The starting design was an antibody Fv set against a bacterial DUF1905 domain-containing protein.

Target: MLRYEMRAEIWVYPGKGGWHFVTLPVEFAARIKAAMAGLARPWGSLGITAAIGKTKWQTSLFPDKASGSLLLPVKASVRQREGLKAGDSPTLTIEVEL

Starting Fv: VH: QVQLVQSGAEVKKPGSSVKVSCKASGGSISTNDVSWVRQAPGQGLEWMGWIIPISGMKNYAQKFQGRVIITADESSNTAYMELNSLKSEDTAVYYCAKEVDVTTSSGSSTSLDALVIWGQGTMVTVSS VL: DIVLTQTPLSLPVSLGDQASISCRSSQSIDPDEDDSFLHWYLQKPGQSPKLLIYKFSNRFSGVPDRFSGSGSGTDFTLKISRVEAEDLGVYFCSQTSMEEGITFGAGTKLELK

Predicted structure:
């Protein structure tokens, strides 16, 4: 239902060299969190559809204390297909089904 | 070396909730994944979810989404797993387990990405 | 979700035998990718599981060299070159990735004939 497009930098989670993320804009994360609060159920991560370039995949959004936002993983298979690495700032499309 | 000590066995009625604690000693609960894994009598291992306490990141297995709440309290060095709407099928031993990092001789840190430290397990029995 | 299928589910042996346990994954687990891994655990009766092999083939500290892990793609194997009494128990393969979380195989019980 909710759809967003953003440009965000890929970064590596400290101490886990394979974990690559982008951080959602705080305003976008706030809207998602508000929508989830209306469902009144516990959640650890939120399943979503993401797209970069030609690649579309299922993934999850993870809450993050440090940023106050949500993190979107950019897994190795996606990075390989799209020629991405940490420090790159691709355009992403996110679809959130509530 | 880090040790994980879990709360004691519990007997619960269907429809109730249980909250199991997992206290770390000899190291911090905070920086690596803490997972919860259960094992029904005579059965295999079933992952329930993980948390990274310092970041608040967490993930739940699909089967438990909506019923499980995994939390941590850094000040008490303790992780928790709460399972709601208990059924007889939830009778199991519940483990907390923790990843560790290894430090290379150059001072770099790397993860094994595996569950190294396991609690002793907490038997939860759900019966009417 | 990733499914791990272990064979056999029960493996009766005599002490000194070579033992081989198979783990087949429903999805490829590529060792060249940096965010998905396969591990092996042993659970002895009445004990918590213990890590044996991490990231496909690496023996954890204190694990005897008679244990070896191998495989790639969807097919993985744990071998025990000479079974000892302390090796008896249930062996689990496990997959770890950030997005899929952790998956365990159903286990293989290594037991005396």
């Amino acid at each position: 239902m909710l759809r967003y497009e953003m440009r965000a930098e890929i970064w590596v989670y400290p101490g886990k060299g394979g974990w690559h993320f982008v951080t959602l804009p705080v305003e976008f994360a706030a809207r998602i969190k508000a929508a989830m609060a209306g469902l009144a159920r516990p959640w650890g991560s939120l399943g979503i559809t993401a797209a970069i370039g030609k690649t579309k995949w299922q993934t999850s959004l993870f809450p993050d204390k440090a940023s106050g936002s949500l993190l979107l993983p950019v897994k190795a298979s996606v990075r390989q297909r799209e020629g991405l690495k940490a420090g790159d700032s691709p355009t992403l499309t996110i679809e959130v089904e509530l | 070396q880090v040790q994980l000590v879990q709360s004691g066995a519990e007997v619960k009625k269907p429809g109730s909730s249980v909250k199991v604690s997992c206290k770390a000693s000899g190291g911090s609960i905070s920086t690596n994944d803490v997972s919860w894994v259960r094992q029904a009598p005579g059965q295999g291992l079933e992952w329930m979810g993980w948390i990274i306490p310092i970041s608040g990141m967490k993930n739940y297995a699909q089967k438990f989404q909506g019923r499980v709440i995994i939390t941590a309290d850094e000040s008490s060095n303790t992780a928790y797993m709460e399972l709601n709407s208990l059924k007889s099928e939830d009778t199991a031993v519940y483990y907390c387990a923790k990843e560790v990092d290894v430090t290379t001789s150059s001072g770099s840190s790397t993860s094994l990405d595996a569950l190294v430290i396991w609690g002793q397990g907490t038997m939860v029995t759900v019966s009417s | 979700d990733i499914v791990l299928t272990q064979t056999p589910l029960s493996l009766p042996v005599s002490l000194g035998d070579q033992a081989s346990i198979s783990c087949r994954s429903s999805q490829s687990i590529d060792p060249d990718e940096d965010d998905s891994f396969l591990h092996w655990y042993l659970q002895k009766p009445g004990q918590s599981p213990k890590l044996l092999i991490y990231k496909f083939s690496n023996r954890f500290s204190g694990v005897p060299d008679r244990f070896s892990g191998s495989g790639s793609g969807t097919d993985f194997t744990l071998k025990i070159s000479r079974v000892e009494a302390e090796d008896l128990g249930v062996y689990f393969c496990s997959q770890t990735s950030m997005e899929e979380g952790i998956t365990f195989g159903a286990g293989t019980k290594l037991e005396l004939k």

H: and L: mark heavy- and light-chain residues, numbered sequentially along each chain, and unprefixed residues belong to the target. All structures and binding outcomes here were computed, not measured.

CDR-H2 and L:M98 covered an aromatic patch formed by Y13, W19, F21 and F62. Beside it, H:D33, H:E99 and H:D113 made salt bridges to the loop residue K16. In CDR-L1, L:D34 and L:D35 paired with R79 on a helix, while L:E99 in CDR-L3 hydrogen-bonded to T59. Each design was built on and compared with the best so far, the incumbent, beginning with this Fv.

## Design 1

H:I52F + H:S55I + L:M98I was predicted to weaken binding. H:F52 added contact with K16 and H:I55 reached W11 and Y13, but L:I98 touched W19 and P73 without the methionine's hold on F21 and F62. The pose shifted, and H:W50 also left F62. Poorer coverage of the aromatic patch may have outweighed the gains.

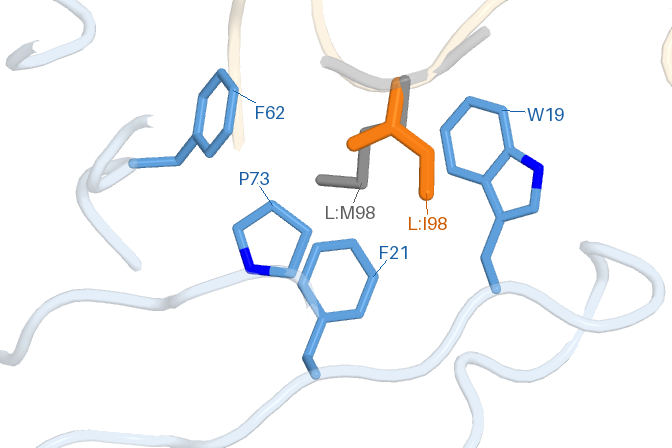
L:M98I near W19, F21, F62 and P73, with the old side chain gray, the new one orange and target residues blue. These views use one predicted model apiece and draw its polar contacts as dashes; the text follows the consensus of the predictions, so the two can differ.

## Design 2

With H:S111T + L:D34W, computed binding went down sharply, and the Fv could not be placed reliably. H:S111 had only grazed G15 and K16, whereas L:D34 had lain against G18 and paired with R79. A bulky indole may not fit there, though the two substitutions were not separated.

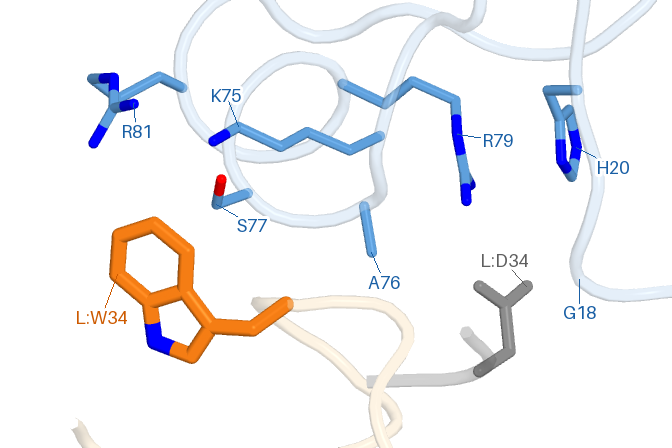
L:D34W, overlaid on the earlier pose, near G18, A76 and R79.

## Design 3

H:G56A + L:D32Y + L:D35G was computed to be highly unfavorable, leaving no trustworthy pose. The first two positions had been marginal at the interface. L:D35 had contacted G18, hydrogen-bonded to the A76 backbone and paired with R79, so removing its side chain is a plausible cause.

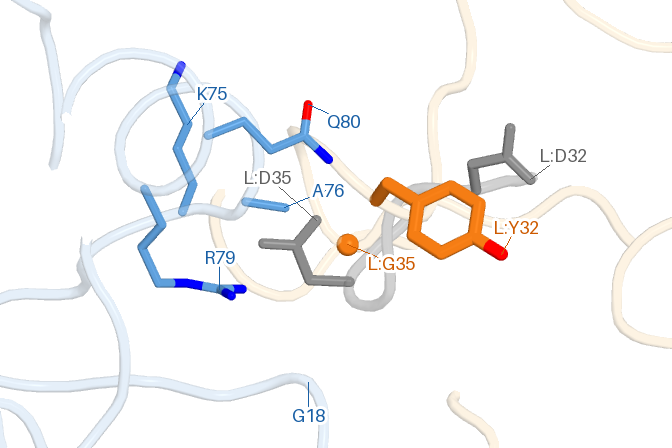
L:D35G and L:D32Y, overlaid on the earlier pose, near A76, R79 and Q80.

## Design 4

H:S55L + L:M98L was predicted to diminish binding greatly, and the model settled on no convincing complex. H:S55 had made a main-chain hydrogen bond with K65, and L:M98 had rested on W19, F21 and F62. Leucine could in principle preserve both roles, so those contacts did not explain the result.

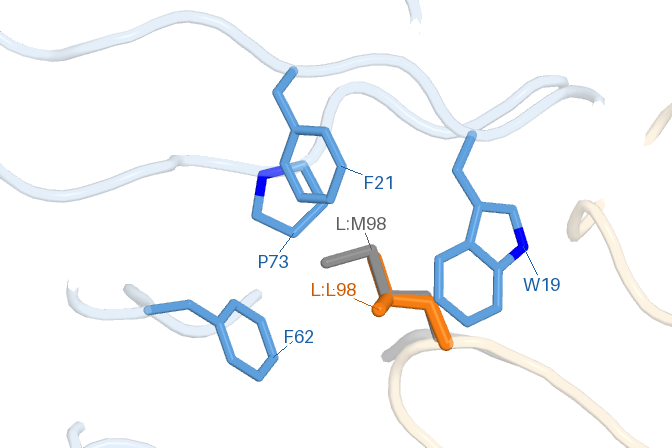
L:M98L with W19, F21, F62 and P73.

## Design 5

Computed binding dropped steeply with L:D35W + L:E99D, again without a dependable pose. Tryptophan removed a charge that had faced R79, and aspartate shortened the side chain that had reached T59 and P73. Together with design 3, this suggested a preference for an acid at L:35.

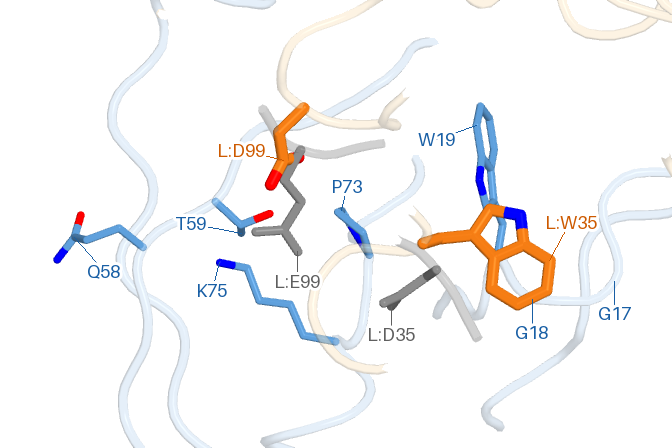
L:D35W and L:E99D near G18, T59, P73 and K75.

## Design 6

H:I54K + L:M98L was predicted to strengthen binding, and became the incumbent. L:L98 kept W19, F21 and F62 and added P73, apparently filling this hydrophobic site well. H:K54 only brushed K65, as the isoleucine had. Meanwhile L:E33 traded contact with A76 for a main-chain hydrogen bond with S77, and L:D34 lost G18 and R79. Since design 4 shared L:M98L, its trouble probably involved H:S55L.

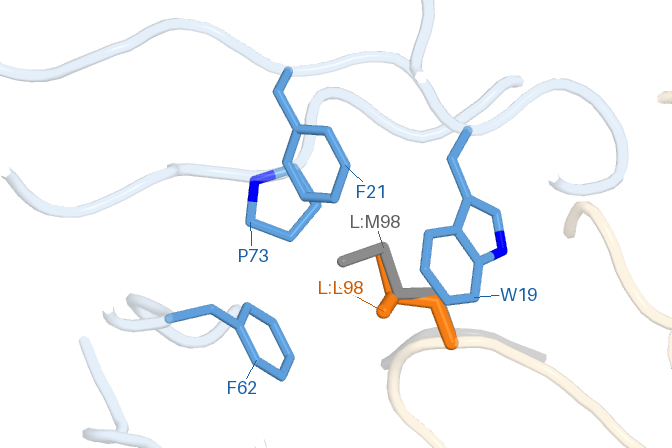
L:M98L beside W19, F21, F62 and P73.

## Design 7

H:D33K + H:D101Y was predicted to weaken binding severely, with no credible placement of the Fv. H:D101 had made no consistent contact, but H:D33 had paired with K16. Putting a lysine opposite another lysine likely introduced repulsion, although the new tyrosine may also have interfered.

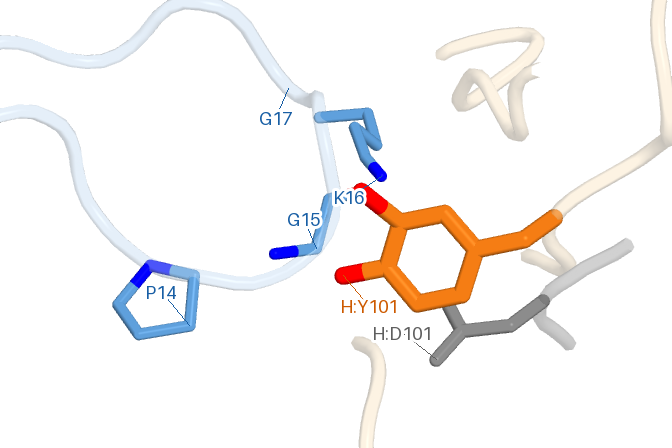
H:D101Y near P14, G15, K16 and G17.

## Design 8

Computed binding went up with H:S111D + L:E33L, and both were carried forward. H:D111 retained the serine's main-chain bond with G15 and contact with K16, and added a salt bridge to that lysine. L:L33 gave up the S77 bond to lie against A76, a natural nonpolar partner. H:T110 also gained a hydrogen bond to G15, and L:D34 recovered G18 and R79.

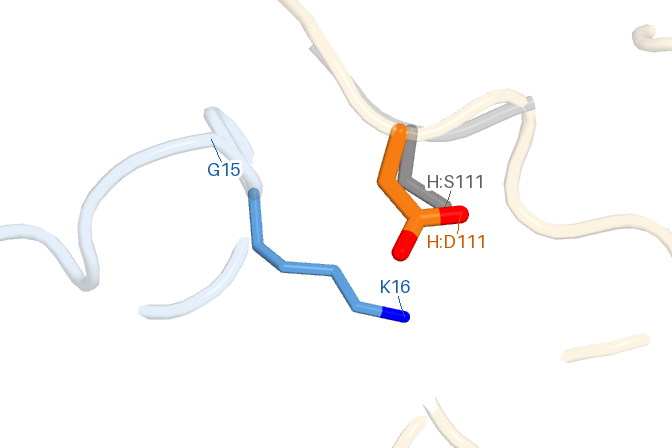
H:S111D next to G15 and K16.

## Design 9

L:L33A + L:D34K left computed binding essentially unchanged, so the incumbent stayed. Alanine only skimmed G18 and A76, and lysine lost the R79 salt bridge while keeping a faint touch on G18. Neither original side chain seemed essential, even with the charge at L:34 reversed.

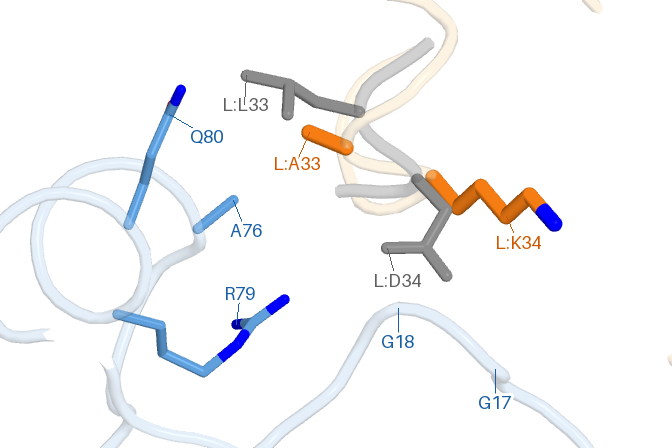
L:D34K and L:L33A near G18, A76 and R79.

## Design 10

H:K54I + H:T110D + L:L33E, which undid two earlier substitutions, was computed to be unfavorable. H:54 stayed peripheral, H:D110 lost the threonine's bond to G15, and L:E33 sat only loosely by K75, A76 and S77. H:D111 and L:D35 lost their bonds to G15 and A76, respectively, suggesting that both loops had loosened.

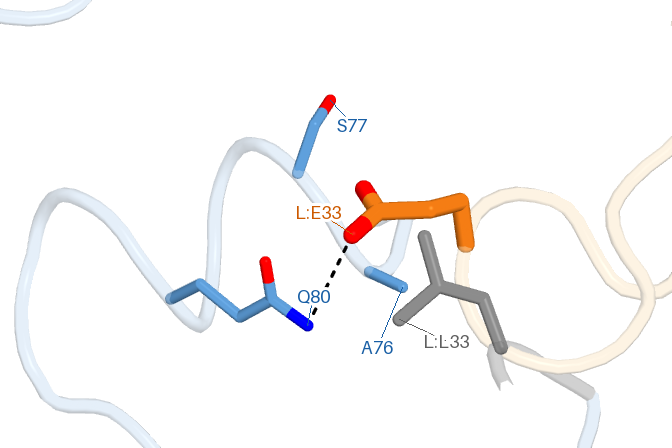
L:L33E near A76, S77 and Q80.

## Design 11

H:D33I + H:D101T + L:D35E was predicted to boost binding, making it the new incumbent. H:I33 exchanged the K16 salt bridge for nonpolar contact with W19, while H:101 still had no lasting partner. The longer L:E35 kept the A76 interactions, reached K75 and paired with R79. L:D34 gave up R79 and gained a hydrogen bond to the G18 backbone, and H:T110 and H:D111 lost their G15 bonds. With other acids still around K16, H:33 was perhaps more useful against W19.

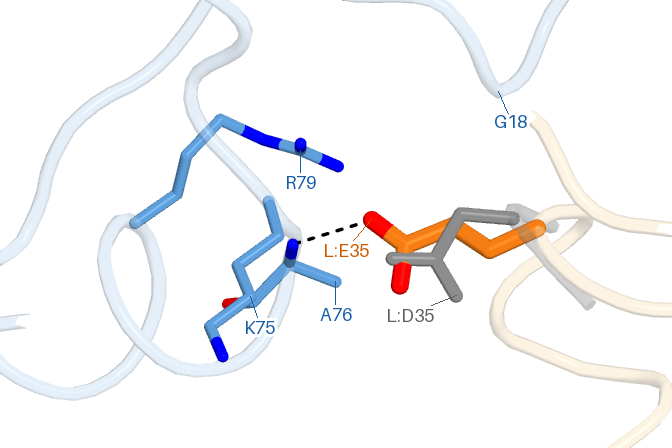
L:D35E with G18, K75, A76 and R79.

## Design 12

H:I52F + H:D111W was predicted to diminish binding. Tryptophan lay against G15 and K16 and hydrogen-bonded to the G15 backbone, but could not supply the salt bridge. H:F52 kept Y13 and lost W19, as did H:W50. Either the missing charge or the thinner coverage of W19 could account for this.

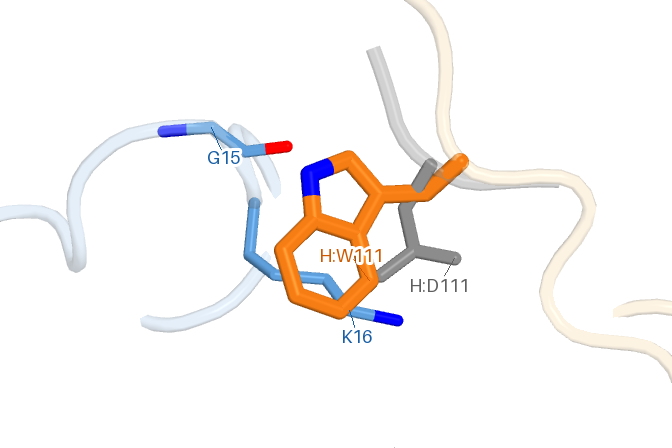
H:D111W beside G15 and K16.

## Design 13

With H:S55G + H:D113I, computed binding went down. Glycine preserved the main-chain bond with K65, while H:I113 touched K16 without pairing with its charge. New contacts formed around G15 and K16, but H:W50 lost F62, and H:I52 and H:M57 lost W19. Those gains apparently did not repay the lost salt bridge and aromatic contacts.

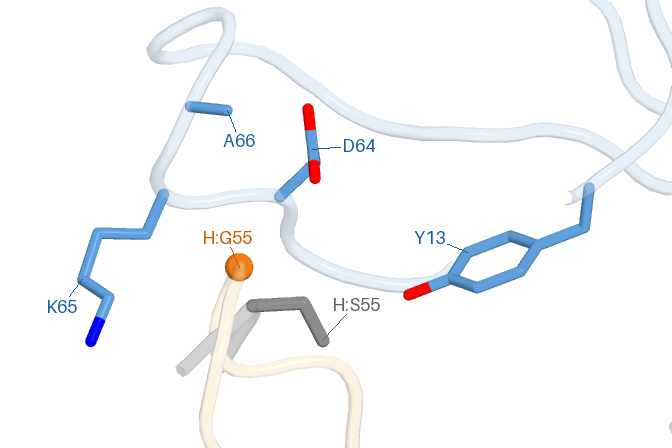
H:S55G near Y13, D64, K65 and A66.

## Design 14

H:M57F + L:D34Y was computed to be strongly unfavorable. Phenylalanine kept W19, F21, F62 and L71 but lost the methionine's contact with Y13 and its main-chain bond with P63, perhaps being too rigid for this site. L:Y34 lost the aspartate's hydrogen bonds to G18 and found no stable partner. Neighboring contacts with F62, K75 and A76 also disappeared.

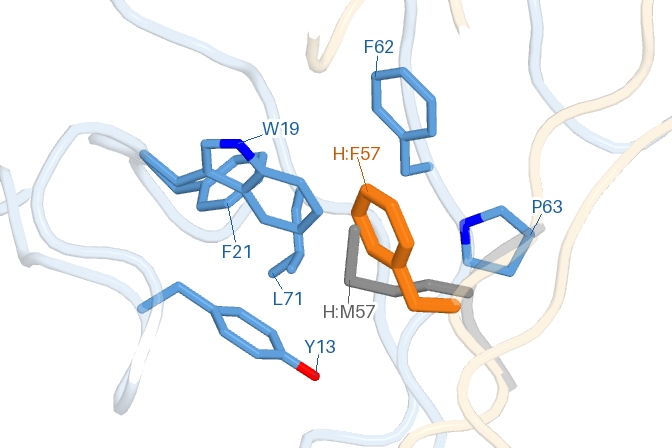
H:M57F among Y13, W19, F21, F62, P63 and L71.

## Design 15

Computed binding fell a long way with H:G56Y + L:L33Y + L:E99Y. H:Y56 leaned on K65 while H:P53 lost its hydrogen bond to that residue. L:Y33 moved from A76 to S77 and Q80, and L:Y99 kept P73 and reached K75 but lost the T59 hydrogen bond. The large rings seemed to make new contacts at the expense of better ones.

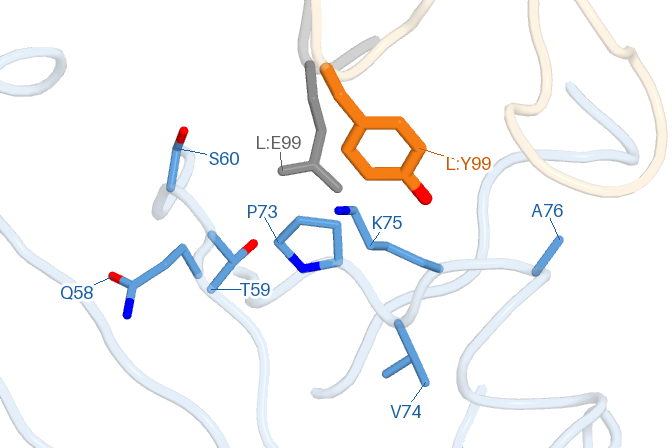
L:E99Y near T59, P73 and K75.

## Design 16

H:G56T + H:T110D + L:E99D was predicted to weaken binding. As with tyrosine, threonine at H:56 met K65 while the H:P53 bond vanished, suggesting that a side chain here disturbs the loop. H:110 made no persistent contact before or after. L:D99 still hydrogen-bonded to T59 but lost the glutamate's close fit against T59 and P73, probably for lack of reach.

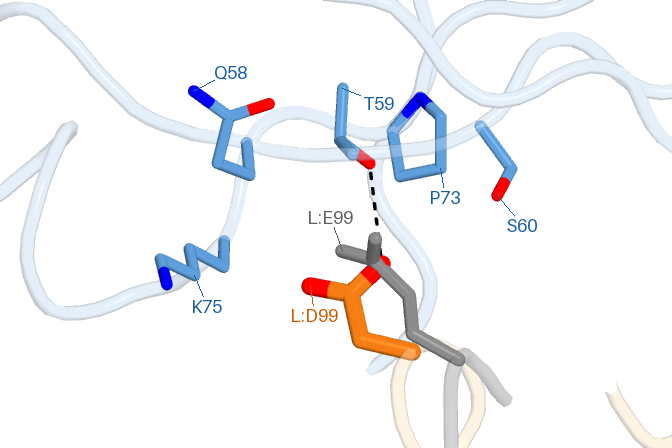
L:E99D near T59, P73 and K75.

## Design 17

H:I33P + H:I52V + L:L98Y was computed to be unfavorable. Proline touched K16 instead of W19, and the shorter valine hardly reached Y13 or W19. L:Y98 gained a hydrogen bond to the backbone of target residue H20 but lost F62, and L:D34 loosened from G18. Once more, weaker predicted binding accompanied poorer coverage of the aromatic patch.

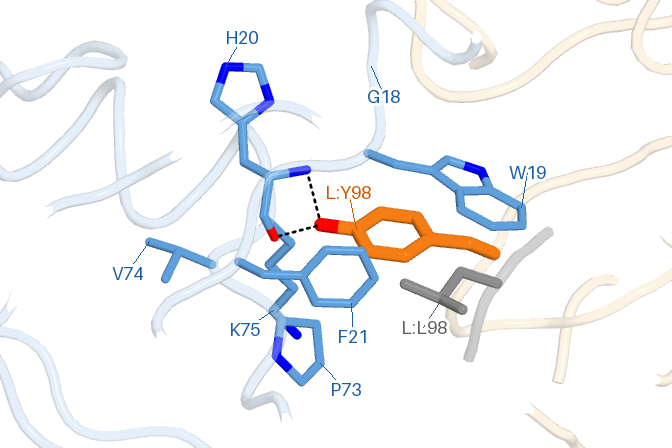
L:L98Y with W19, H20, F21 and P73.

## What the predictions favor

Design 11 was the best overall, with a confidently modeled interface and much stronger predicted binding than the start. It carried H:D33I + H:I54K + H:D101T + H:S111D + L:E33L + L:D35E + L:M98L.

Final Fv: VH: QVQLVQSGAEVKKPGSSVKVSCKASGGSISTNIVSWVRQAPGQGLEWMGWIIPKSGMKNYAQKFQGRVIITADESSNTAYMELNSLKSEDTAVYYCAKEVTVTTSSGSSTDLDALVIWGQGTMVTVSS VL: DIVLTQTPLSLPVSLGDQASISCRSSQSIDPDLDESFLHWYLQKPGQSPKLLIYKFSNRFSGVPDRFSGSGSGTDFTLKISRVEAEDLGVYFCSQTSLEEGITFGAGTKLELK

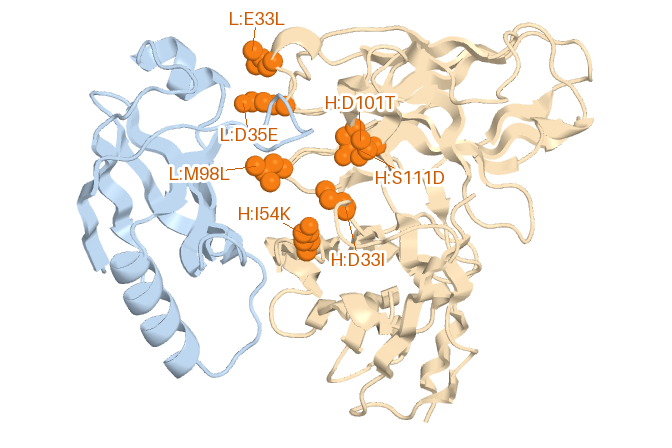
The final complex, with the target pale blue, the binder pale orange and side chains that differ from the start as orange spheres.

Substitutions always came in groups, so preferences at single positions remain inferences. The predictions chiefly favor close nonpolar coverage of Y13, W19, F21 and F62, supplied by tryptophan at H:50, isoleucine at H:33 and H:52, flexible methionine at H:57 and leucine at L:98. Around K16 they favor acids at H:99, H:111 and H:113. They also favor glutamate at L:35, reaching A76 and R79, and at L:99, reaching T59 and P73. Serine at H:55 and glycine at H:56 appear to suit the CDR-H2 backbone where it bonds to K65.

L:33 and L:34 tolerated some change, but the predictions argue against aromatic rings there or at H:52, H:57 and L:98. They also argue against a positive charge facing K16, a side chain at H:56, and shortening or removing the acids at L:35 and L:99.